# Designing a minibinder for an Allofrancisella lysozyme inhibitor domain

A phenylalanine on one of the target's strands sits among tyrosine, leucine and lysine side chains, in a site that also takes in loops and a stretch of helix. The target is a C-type lysozyme inhibitor domain-containing protein from Allofrancisella, and the binder is a helical miniprotein of 71 residues. All structures and binding effects described here are inferred by computation, not observed in experiments.

Target sequence: MRKIKCLSIYFLLFIYACLECYSYALDVEKDAQSIFVDNKKEEIILTFYSLSDKSLSFIKLIYQGKEYTLPQVVSADGARFDDGRDIAIWLKGDRLYLDKNNQTFQRKEFFLDTSK

Starting binder: SEYRRRVAEALGEIIEAYFRFEAAAERSGEPSLREGREVLRALRNLYRVAKEPRMRRATIYFMRPLLYVLQ

The two are predicted to dock like this:
């Protein structure tokens, strides 16, 4: 019985070592970058990222001189990204809706800047 | 939901930690042990919060600092 447990441990360690080697085959891909603007000339810069196998998608968002990281979350319509703390965005068409600080009574609306 | 919010927060934190690790390695030309520890701490927090095994592929990617630190 003890030898059977030792063999299983060695098999698991071998599998783990193979998984560690294969982790190097996954890479973060920068898919796109977009700029959104509002009526007041505020800008939002989005950079879209995904793992090469598409198991995770996220964005880097630059707004008011700060950078945020927002993983994609489930959304019935459009695409939603949320950092689980202070900021979330909803993308639909060429529009971006920003929700910051969770206590905002009105979402800010931004439009895709196609001049670039 | 509160669970999905906490998972999103944990994912965001590990993504940020990994970007800092990569940036530090690029600046110095070698992996940073300090930043690698931060990634591994964030990975442990993700495992504590997320109860779904389907996150394994993404977490395999974030284990890359172990490959450098153990050498």
């Amino acid at each position: 019985m003890r030898k059977i447990k030792c063999l299983s441990i060695y098999f698991l360690l071998f599998i783990y070592a193979c998984l560690e080697c294969y982790s190097y085959a996954l890479d973060v891909e920068k898919d796109a970058q977009s700029i959104f603007v509002d009526n007041k000339k505020e800008e939002i810069i989005l950079t879209f990222y995904s793992l090469s196998d598409k198991s995770l998608s996220f964005i880097k968002l630059i707004y008011q001189g700060k950078e945020y990281t927002l993983p994609q979350v489930v959304s019935a319509d459009g695409a939603r990204f949320d950092d689980g703390r202070d900021i979330a965005i909803w993308l639909k068409g060429d529009r971006l809706y920003l929700d910051k600080n969770n206590q905002t009574f009105q979402r800010k609306e931004f439009f895709l800047d196609t001049s670039k | 939901s509160e669970y999905r919010r906490r998972v999103a927060e944990a994912l965001g934190e590990i993504i940020e930690a990994y970007f800092r690790f990569e940036a530090a390695a690029e600046r110095s030309g070698e992996p940073s042990l300090r930043e690698g520890r931060e990634v591994l701490r964030a990975l442990r927090n993700l495992y504590r919060v997320a109860k779904e095994p389907r996150m394994r592929r993404a977490t395999i990617y974030f284990m890359r600092p172990l490959l450098y630190v153990l050498q």

Mutations are always in the binder. Each mutant is made from, and compared with, the working design, meaning the best design so far.

## Helix 1 and the loop

Q: Binder Phe19, in helix 1, packs against target Tyr49, Phe58 and Lys60. What does p.Phe19Tyr do?

A: It is predicted to weaken binding. The binder docks differently, and Tyr19 has no lasting contact with the target. The added hydroxyl may be hard to accommodate against this largely nonpolar patch.

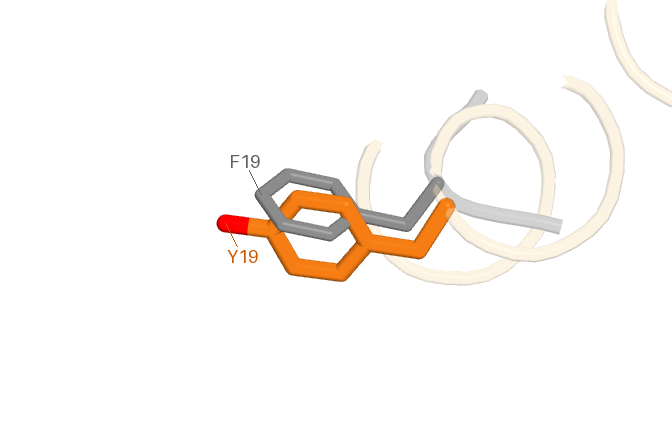
Close-up of p.Phe19Tyr in an overlay, with the old side chain gray and the new one orange; target residues, blue in these views, are too distant to be drawn here. These views use one predicted model apiece and draw its polar contacts as dashes; the text goes by what most predictions agree on, which may be fewer bonds.

Q: In helix 1, Gly12 grazes target Thr69 and Pro71, while Glu16 packs on and hydrogen-bonds to Thr69 and forms a salt bridge with target Arg85. Tyr68, in helix 3, has no regular partner. How does p.Gly12Asn + p.Glu16Ser + p.Tyr68Arg fare?

A: The calculation disfavors it. The binder settles elsewhere, with none of the new residues steadily touching the target. Asparagine may crowd the space that glycine leaves, or serine may fall short of Thr69.

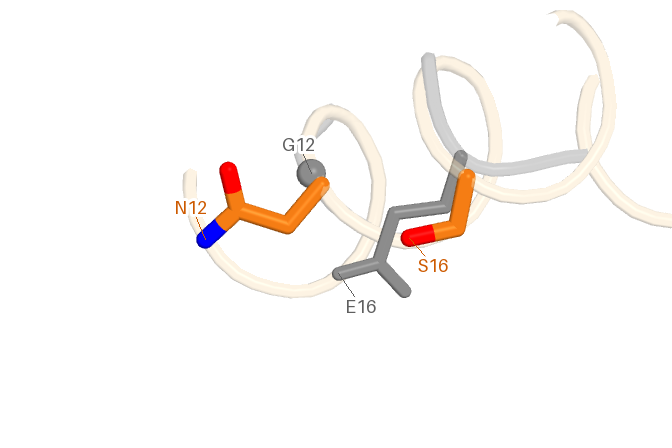
Close-up of p.Glu16Ser and p.Gly12Asn in an overlay, with no target residue near enough to draw.

Q: Ala58, in a binder loop, rests on target Leu56. What follows from p.Ala58Lys?

A: Predicted binding is reduced. The binder takes up another position, where Lys58 lies against target Phe14 and Ala17. A long, charged side chain probably fits poorly where a methyl group meets leucine.

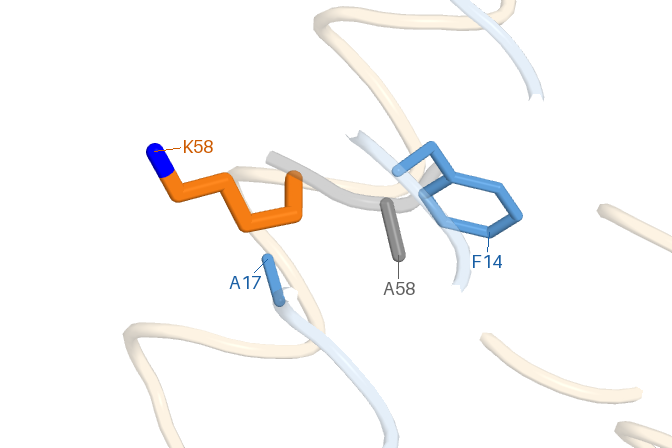
Close-up of p.Ala58Lys in an overlay with target Phe14 and Ala17.

Q: Phe19 lies on target Tyr49, Phe58 and Lys60, whereas Leu66 in helix 3 makes no consistent contact. What is the effect of p.Phe19Leu + p.Leu66Val?

A: The modelled interface deteriorates, and no reliable binding arrangement emerges. Leucine is hydrophobic but lacks the flat ring that may suit this patch, although Val66 could also contribute.

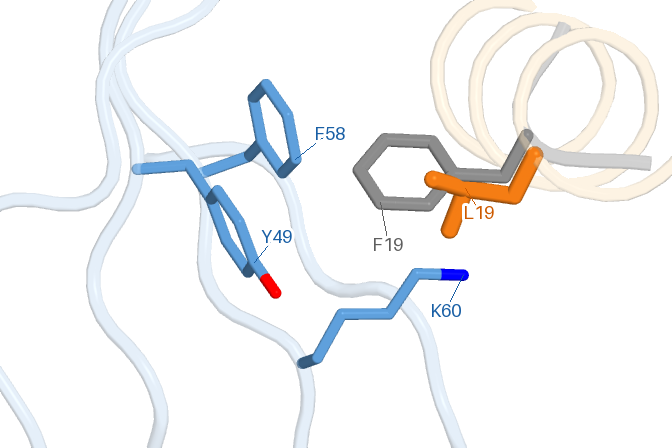
Close-up of p.Phe19Leu in an overlay with target Tyr49, Phe58 and Lys60.

## Helix 3 and the loop before it

Q: In helix 3, Tyr61 packs on target Leu26, Asp27, Val28 and Leu51, and Arg64 lies against target Ser23 and hydrogen-bonds to the Leu26 backbone. Loop residue Arg56 has no steady partner. What comes of p.Arg56Lys + p.Tyr61Phe + p.Arg64Ser?

A: The combination is predicted to impair binding, and the binder's placement becomes uncertain. Serine may be too short to replace the contacts of Arg64, but the mutations cannot be judged separately here.

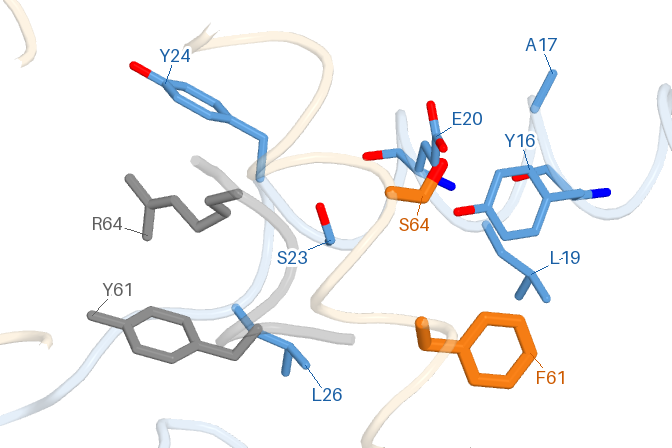
Close-up of p.Tyr61Phe and p.Arg64Ser in an overlay with target residues including Glu20, Ser23 and Leu26.

Q: Met55, in the loop, has no steady target contact, and Tyr61 sits on target Leu26, Asp27, Val28 and Leu51. What about p.Met55Asp + p.Tyr61Phe?

A: The modelled interface improves, and this mutant becomes the working design. Phe61 keeps the same neighbors, and Asp55 finds no partner. Target Arg85 now forms salt bridges with binder Glu9 and Glu13 instead of Glu16, while the bridge from binder Arg57 to target Asp53 disappears. A ring without a hydroxyl may suit the leucines and valine, though Asp55 could equally be responsible.

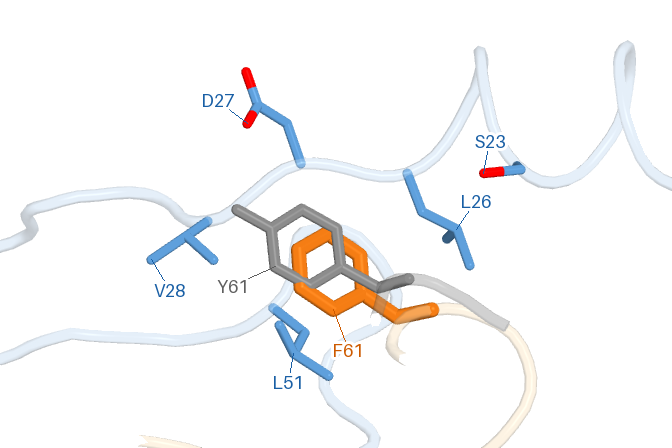
Close-up of p.Tyr61Phe with target Ser23, Leu26, Asp27, Val28 and Leu51.

Q: Loop residue Glu52 makes no lasting contact with the target. Does p.Glu52Asp matter?

A: It is predicted to strengthen binding and is carried forward. Asp52 also stays clear of the target, but binder Tyr18, Phe62 and Arg64 gain packing on target Val28, Leu51 and Leu26, respectively, while Ala58 loosens from Leu56. The effect appears indirect, perhaps through the shape of the loop.

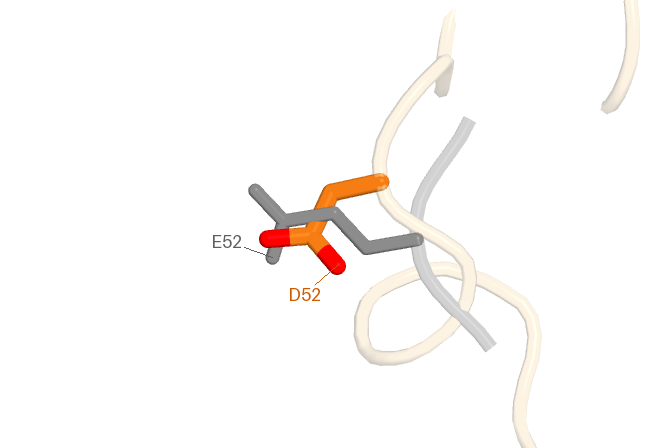
Close-up of p.Glu52Asp, with no target residue near enough to draw.

Q: Val69, near the end of helix 3, has no regular partner on the target. What does p.Val69Ile change?

A: Predicted binding is essentially unchanged, so the working design keeps valine. Ile69 makes no steady contact either, which probably explains why its extra carbon matters little.

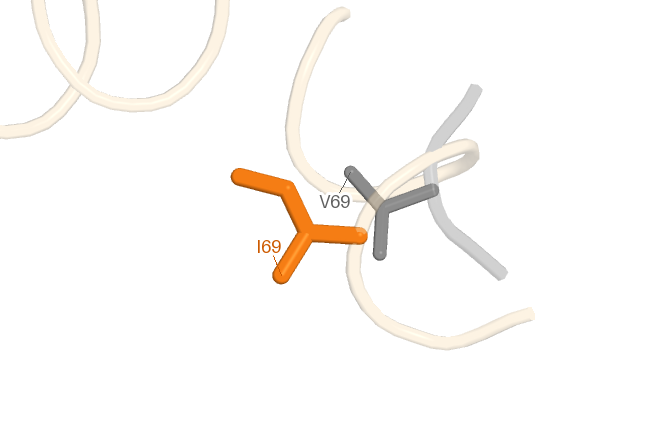
Close-up of p.Val69Ile, with no target residue near enough to draw.

## The polar contacts and their neighbors

Q: In helix 1, Glu16 packs on and hydrogen-bonds to target Thr69, and Tyr18 leans on target Val28. How does p.Glu16Asp + p.Tyr18Trp compare?

A: This pair is disfavored by the calculation. Asp16 retains the Thr69 contacts and adds a salt bridge to target Lys60, but Trp18 only brushes Val28. Binder Leu11, Ile15 and Phe62 lose their packing on target Leu56, Pro71 and Leu51, respectively. The lost hydrophobic contact seems to outweigh the new salt bridge, whichever mutation causes it.

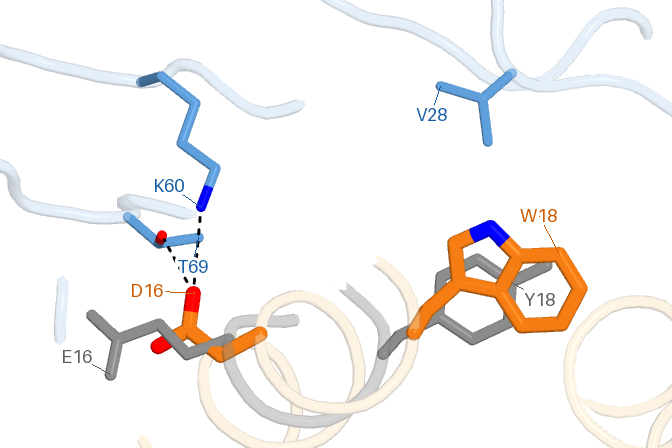
Close-up of p.Glu16Asp and p.Tyr18Trp with target Val28, Lys60 and Thr69.

Q: Glu9, in helix 1, packs and forms a salt bridge with target Arg85. In helix 3, Arg64 hydrogen-bonds to the backbone of target Ser23 and Leu26 and packs on Leu26, while Val69 has no partner. What results from p.Glu9Ala + p.Arg64Gln + p.Val69Ile?

A: Predicted binding is improved, and all three mutations enter the working design. Ala9 packs on target Gly84, Gln64 hydrogen-bonds to Ser23 and still lies on Leu26, and Ile69 remains without steady contact. Binder Phe19 now also reaches target Val28, and Phe61 reaches Asp53. Since Ile69 alone makes little difference, the smaller residues at 9 and 64 are the likelier cause, perhaps by letting the helices seat more closely.

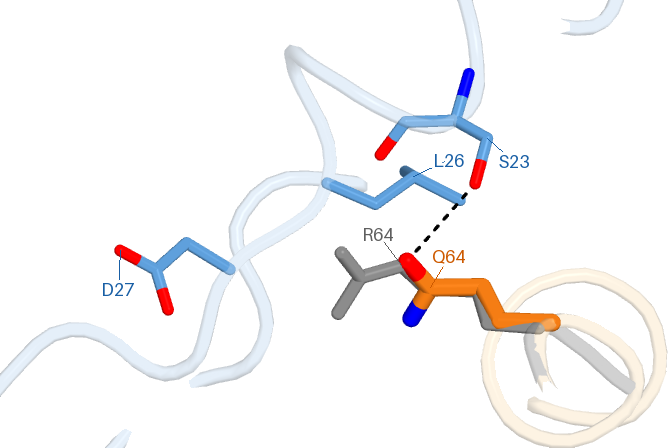
Close-up of p.Arg64Gln with target Ser23, Leu26 and Asp27.

Q: Arg5, in helix 1, hydrogen-bonds to the backbone of target Gly84, and loop residue Arg57 just skims target Lys54 and Ser55. What happens with p.Arg5Glu + p.Arg57Gln?

A: The modelled interface deteriorates sharply, leaving no dependable docking. Glutamate cannot donate a hydrogen bond as arginine does, and it may be repelled by target Asp82 and Asp83. Losing Arg57 could add to the effect.

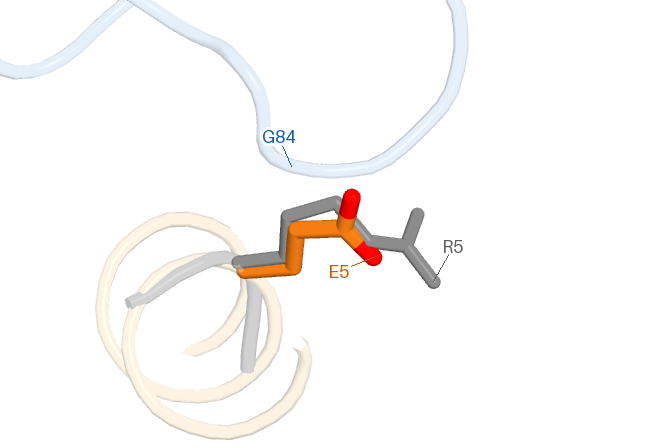
Close-up of p.Arg5Glu in an overlay with target Gly84.

## The aromatic contacts

Q: Phe19 now packs on target Val28, Tyr49, Phe58 and Lys60. What does p.Phe19His do there?

A: It is predicted to weaken binding greatly, and the calculation settles on no convincing complex. Histidine keeps a flat ring, but one that is smaller and more polar, so aromatic character alone appears insufficient.

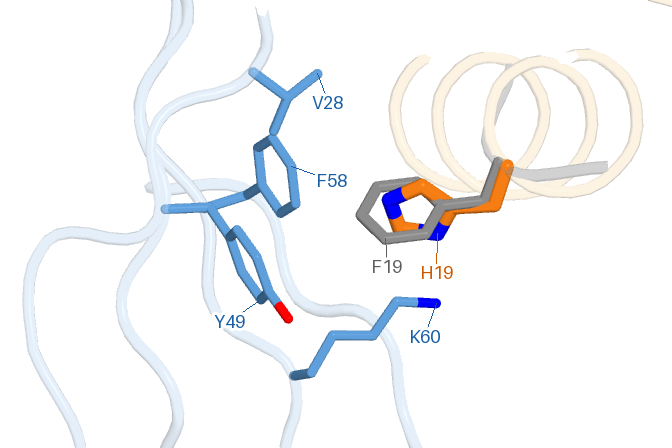
Close-up of p.Phe19His in an overlay with target Val28, Tyr49, Phe58 and Lys60.

Q: Ala58 lightly touches target Leu51, Ser55 and Leu56. Phe61 packs on target Leu26, Asp27, Val28, Leu51 and Asp53, and Gln64 bonds to Ser23 and rests on Leu26. How does p.Ala58Asn + p.Phe61Met + p.Gln64Asn fare?

A: The calculation strongly disfavors it and cannot place the binder with assurance. Flexible methionine may replace the ring poorly, Asn58 may crowd the leucines, and Asn64 may not reach Ser23. Their shares are unresolved.

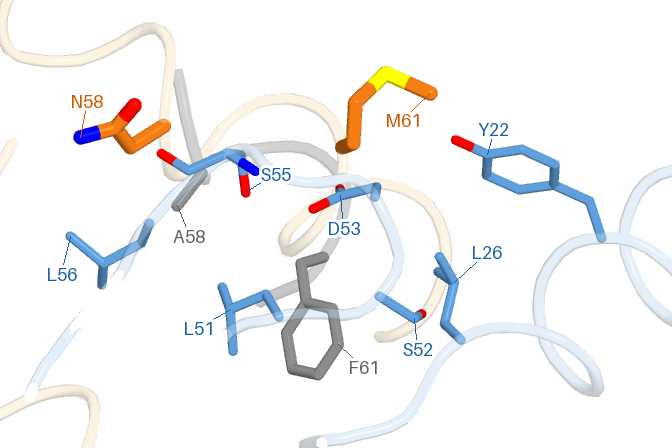
Close-up of p.Phe61Met and p.Ala58Asn in an overlay with target residues including Leu26, Leu51, Asp53 and Leu56.

Q: Phe61 spans the target surface formed by Leu26, Asp27, Val28, Leu51 and Asp53. What is the effect of p.Phe61Gln alone?

A: Predicted binding is greatly reduced, with no trustworthy arrangement of the two proteins. A polar amide probably cannot cover the leucines and valine as a broad hydrophobic ring does.

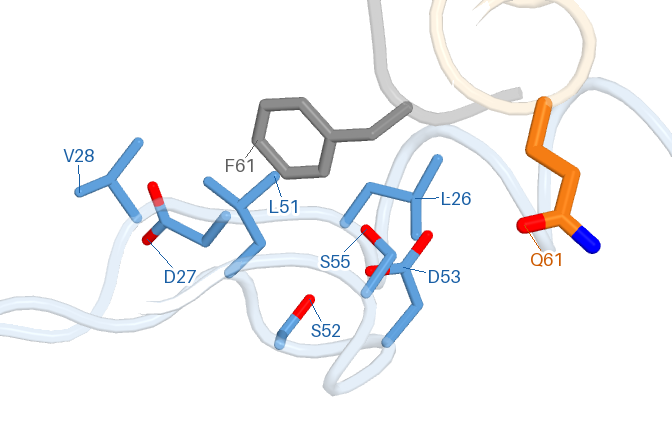
Close-up of p.Phe61Gln in an overlay with target residues including Leu26, Val28, Leu51 and Asp53.

Q: Tyr18, in helix 1, packs against target Val28. What follows from p.Tyr18Ser?

A: It is predicted to impair binding severely, and the docking becomes ill defined. Serine keeps a hydroxyl but is probably too small to reach Val28. The ring may also support the binder's own fold, since the effect is large for so modest a contact.

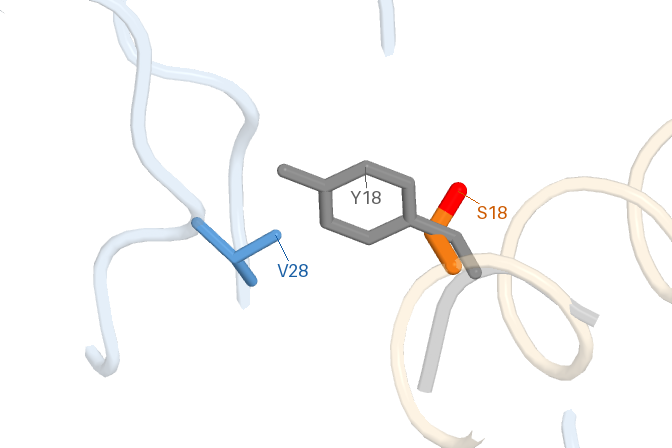
Close-up of p.Tyr18Ser in an overlay with target Val28.

Q: Phe19 sits among target Val28, Tyr49, Phe58 and Lys60. What comes of p.Phe19Lys?

A: Predicted binding falls steeply, and no credible complex is found. Lysine would bring a positive charge onto a hydrophobic patch and close to target Lys60, both of which are likely to be costly.

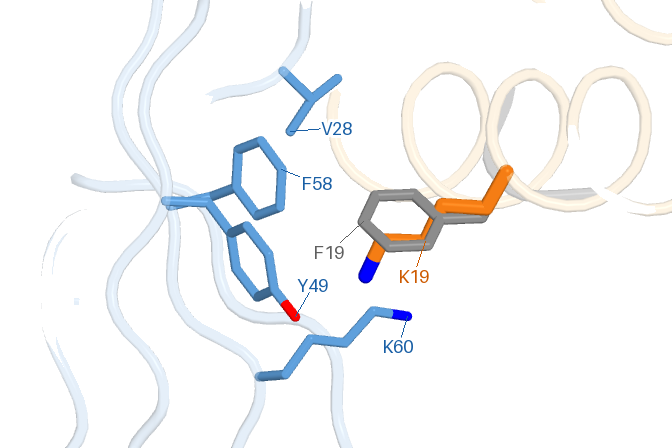
Close-up of p.Phe19Lys in an overlay with target Val28, Tyr49, Phe58 and Lys60.

Q: Ala58 grazes target Leu51, Ser55 and Leu56, and Phe61 covers target Leu26, Asp27, Val28, Leu51 and Asp53. What about p.Ala58Ser + p.Phe61Arg?

A: The modelled interface deteriorates greatly, and the binder shifts. Ser58 packs on target Ser55, while Arg61 keeps only Leu26 and forms no salt bridge with the nearby aspartates. Binder Leu11 loses target Leu56, and Gln64 loses its packing on Leu26. Removing the ring is the likelier cause, given the glutamine result, though Ser58 is not tested alone.

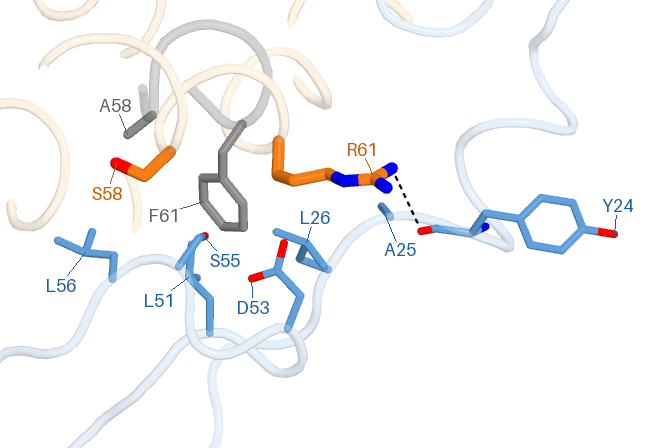
Close-up of p.Phe61Arg and p.Ala58Ser with target residues including Leu26, Leu51, Ser55 and Leu56.

## The whole interface

The best design overall carries p.Glu9Ala + p.Glu52Asp + p.Met55Asp + p.Tyr61Phe + p.Arg64Gln + p.Val69Ile. The calculation favors it far above the starting binder and models its interface with confidence.

Final binder: SEYRRRVAAALGEIIEAYFRFEAAAERSGEPSLREGREVLRALRNLYRVAKDPRDRRATIFFMQPLLYILQ

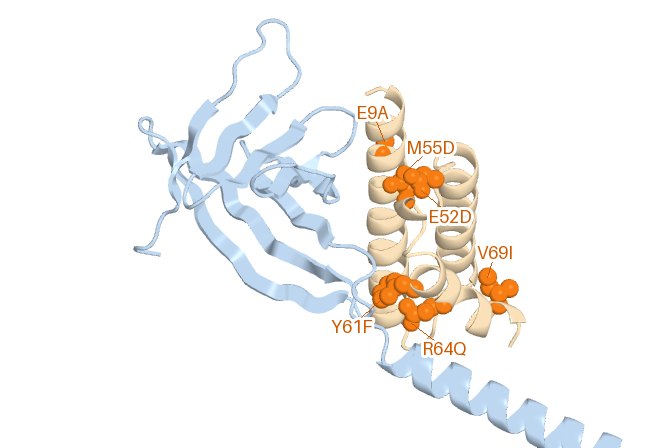
The final complex, with the target pale blue, the binder pale orange and the side chains that differ from the start as orange spheres.

The predictions favor a binder anchored by hydrophobic rings. Position 19 calls for phenylalanine against target Val28, Tyr49, Phe58 and Lys60. Position 61 is best served by phenylalanine over target Leu26, Val28 and Leu51, and position 18 by tyrosine on Val28. Binder Leu11, Ile15, Ile60 and Phe62 extend the packing across target Tyr22, Leu51, Leu56, Phe58 and Pro71, although they are never mutated here.

Around this core, the favored design has hydrogen bonds from Arg5 to the target's Gly84 backbone, Glu16 to Thr69 and Gln64 to Ser23. It has small residues at 9, 12 and 58, and aspartates at 52 and 55, where any benefit appears indirect.

The predictions argue against polar or charged replacements for the phenylalanines, against shrinking Tyr18 and against bulk at 58. More tentatively, they disfavor an acid at 5, very short side chains at 64, and salt bridges gained at the expense of hydrophobic packing.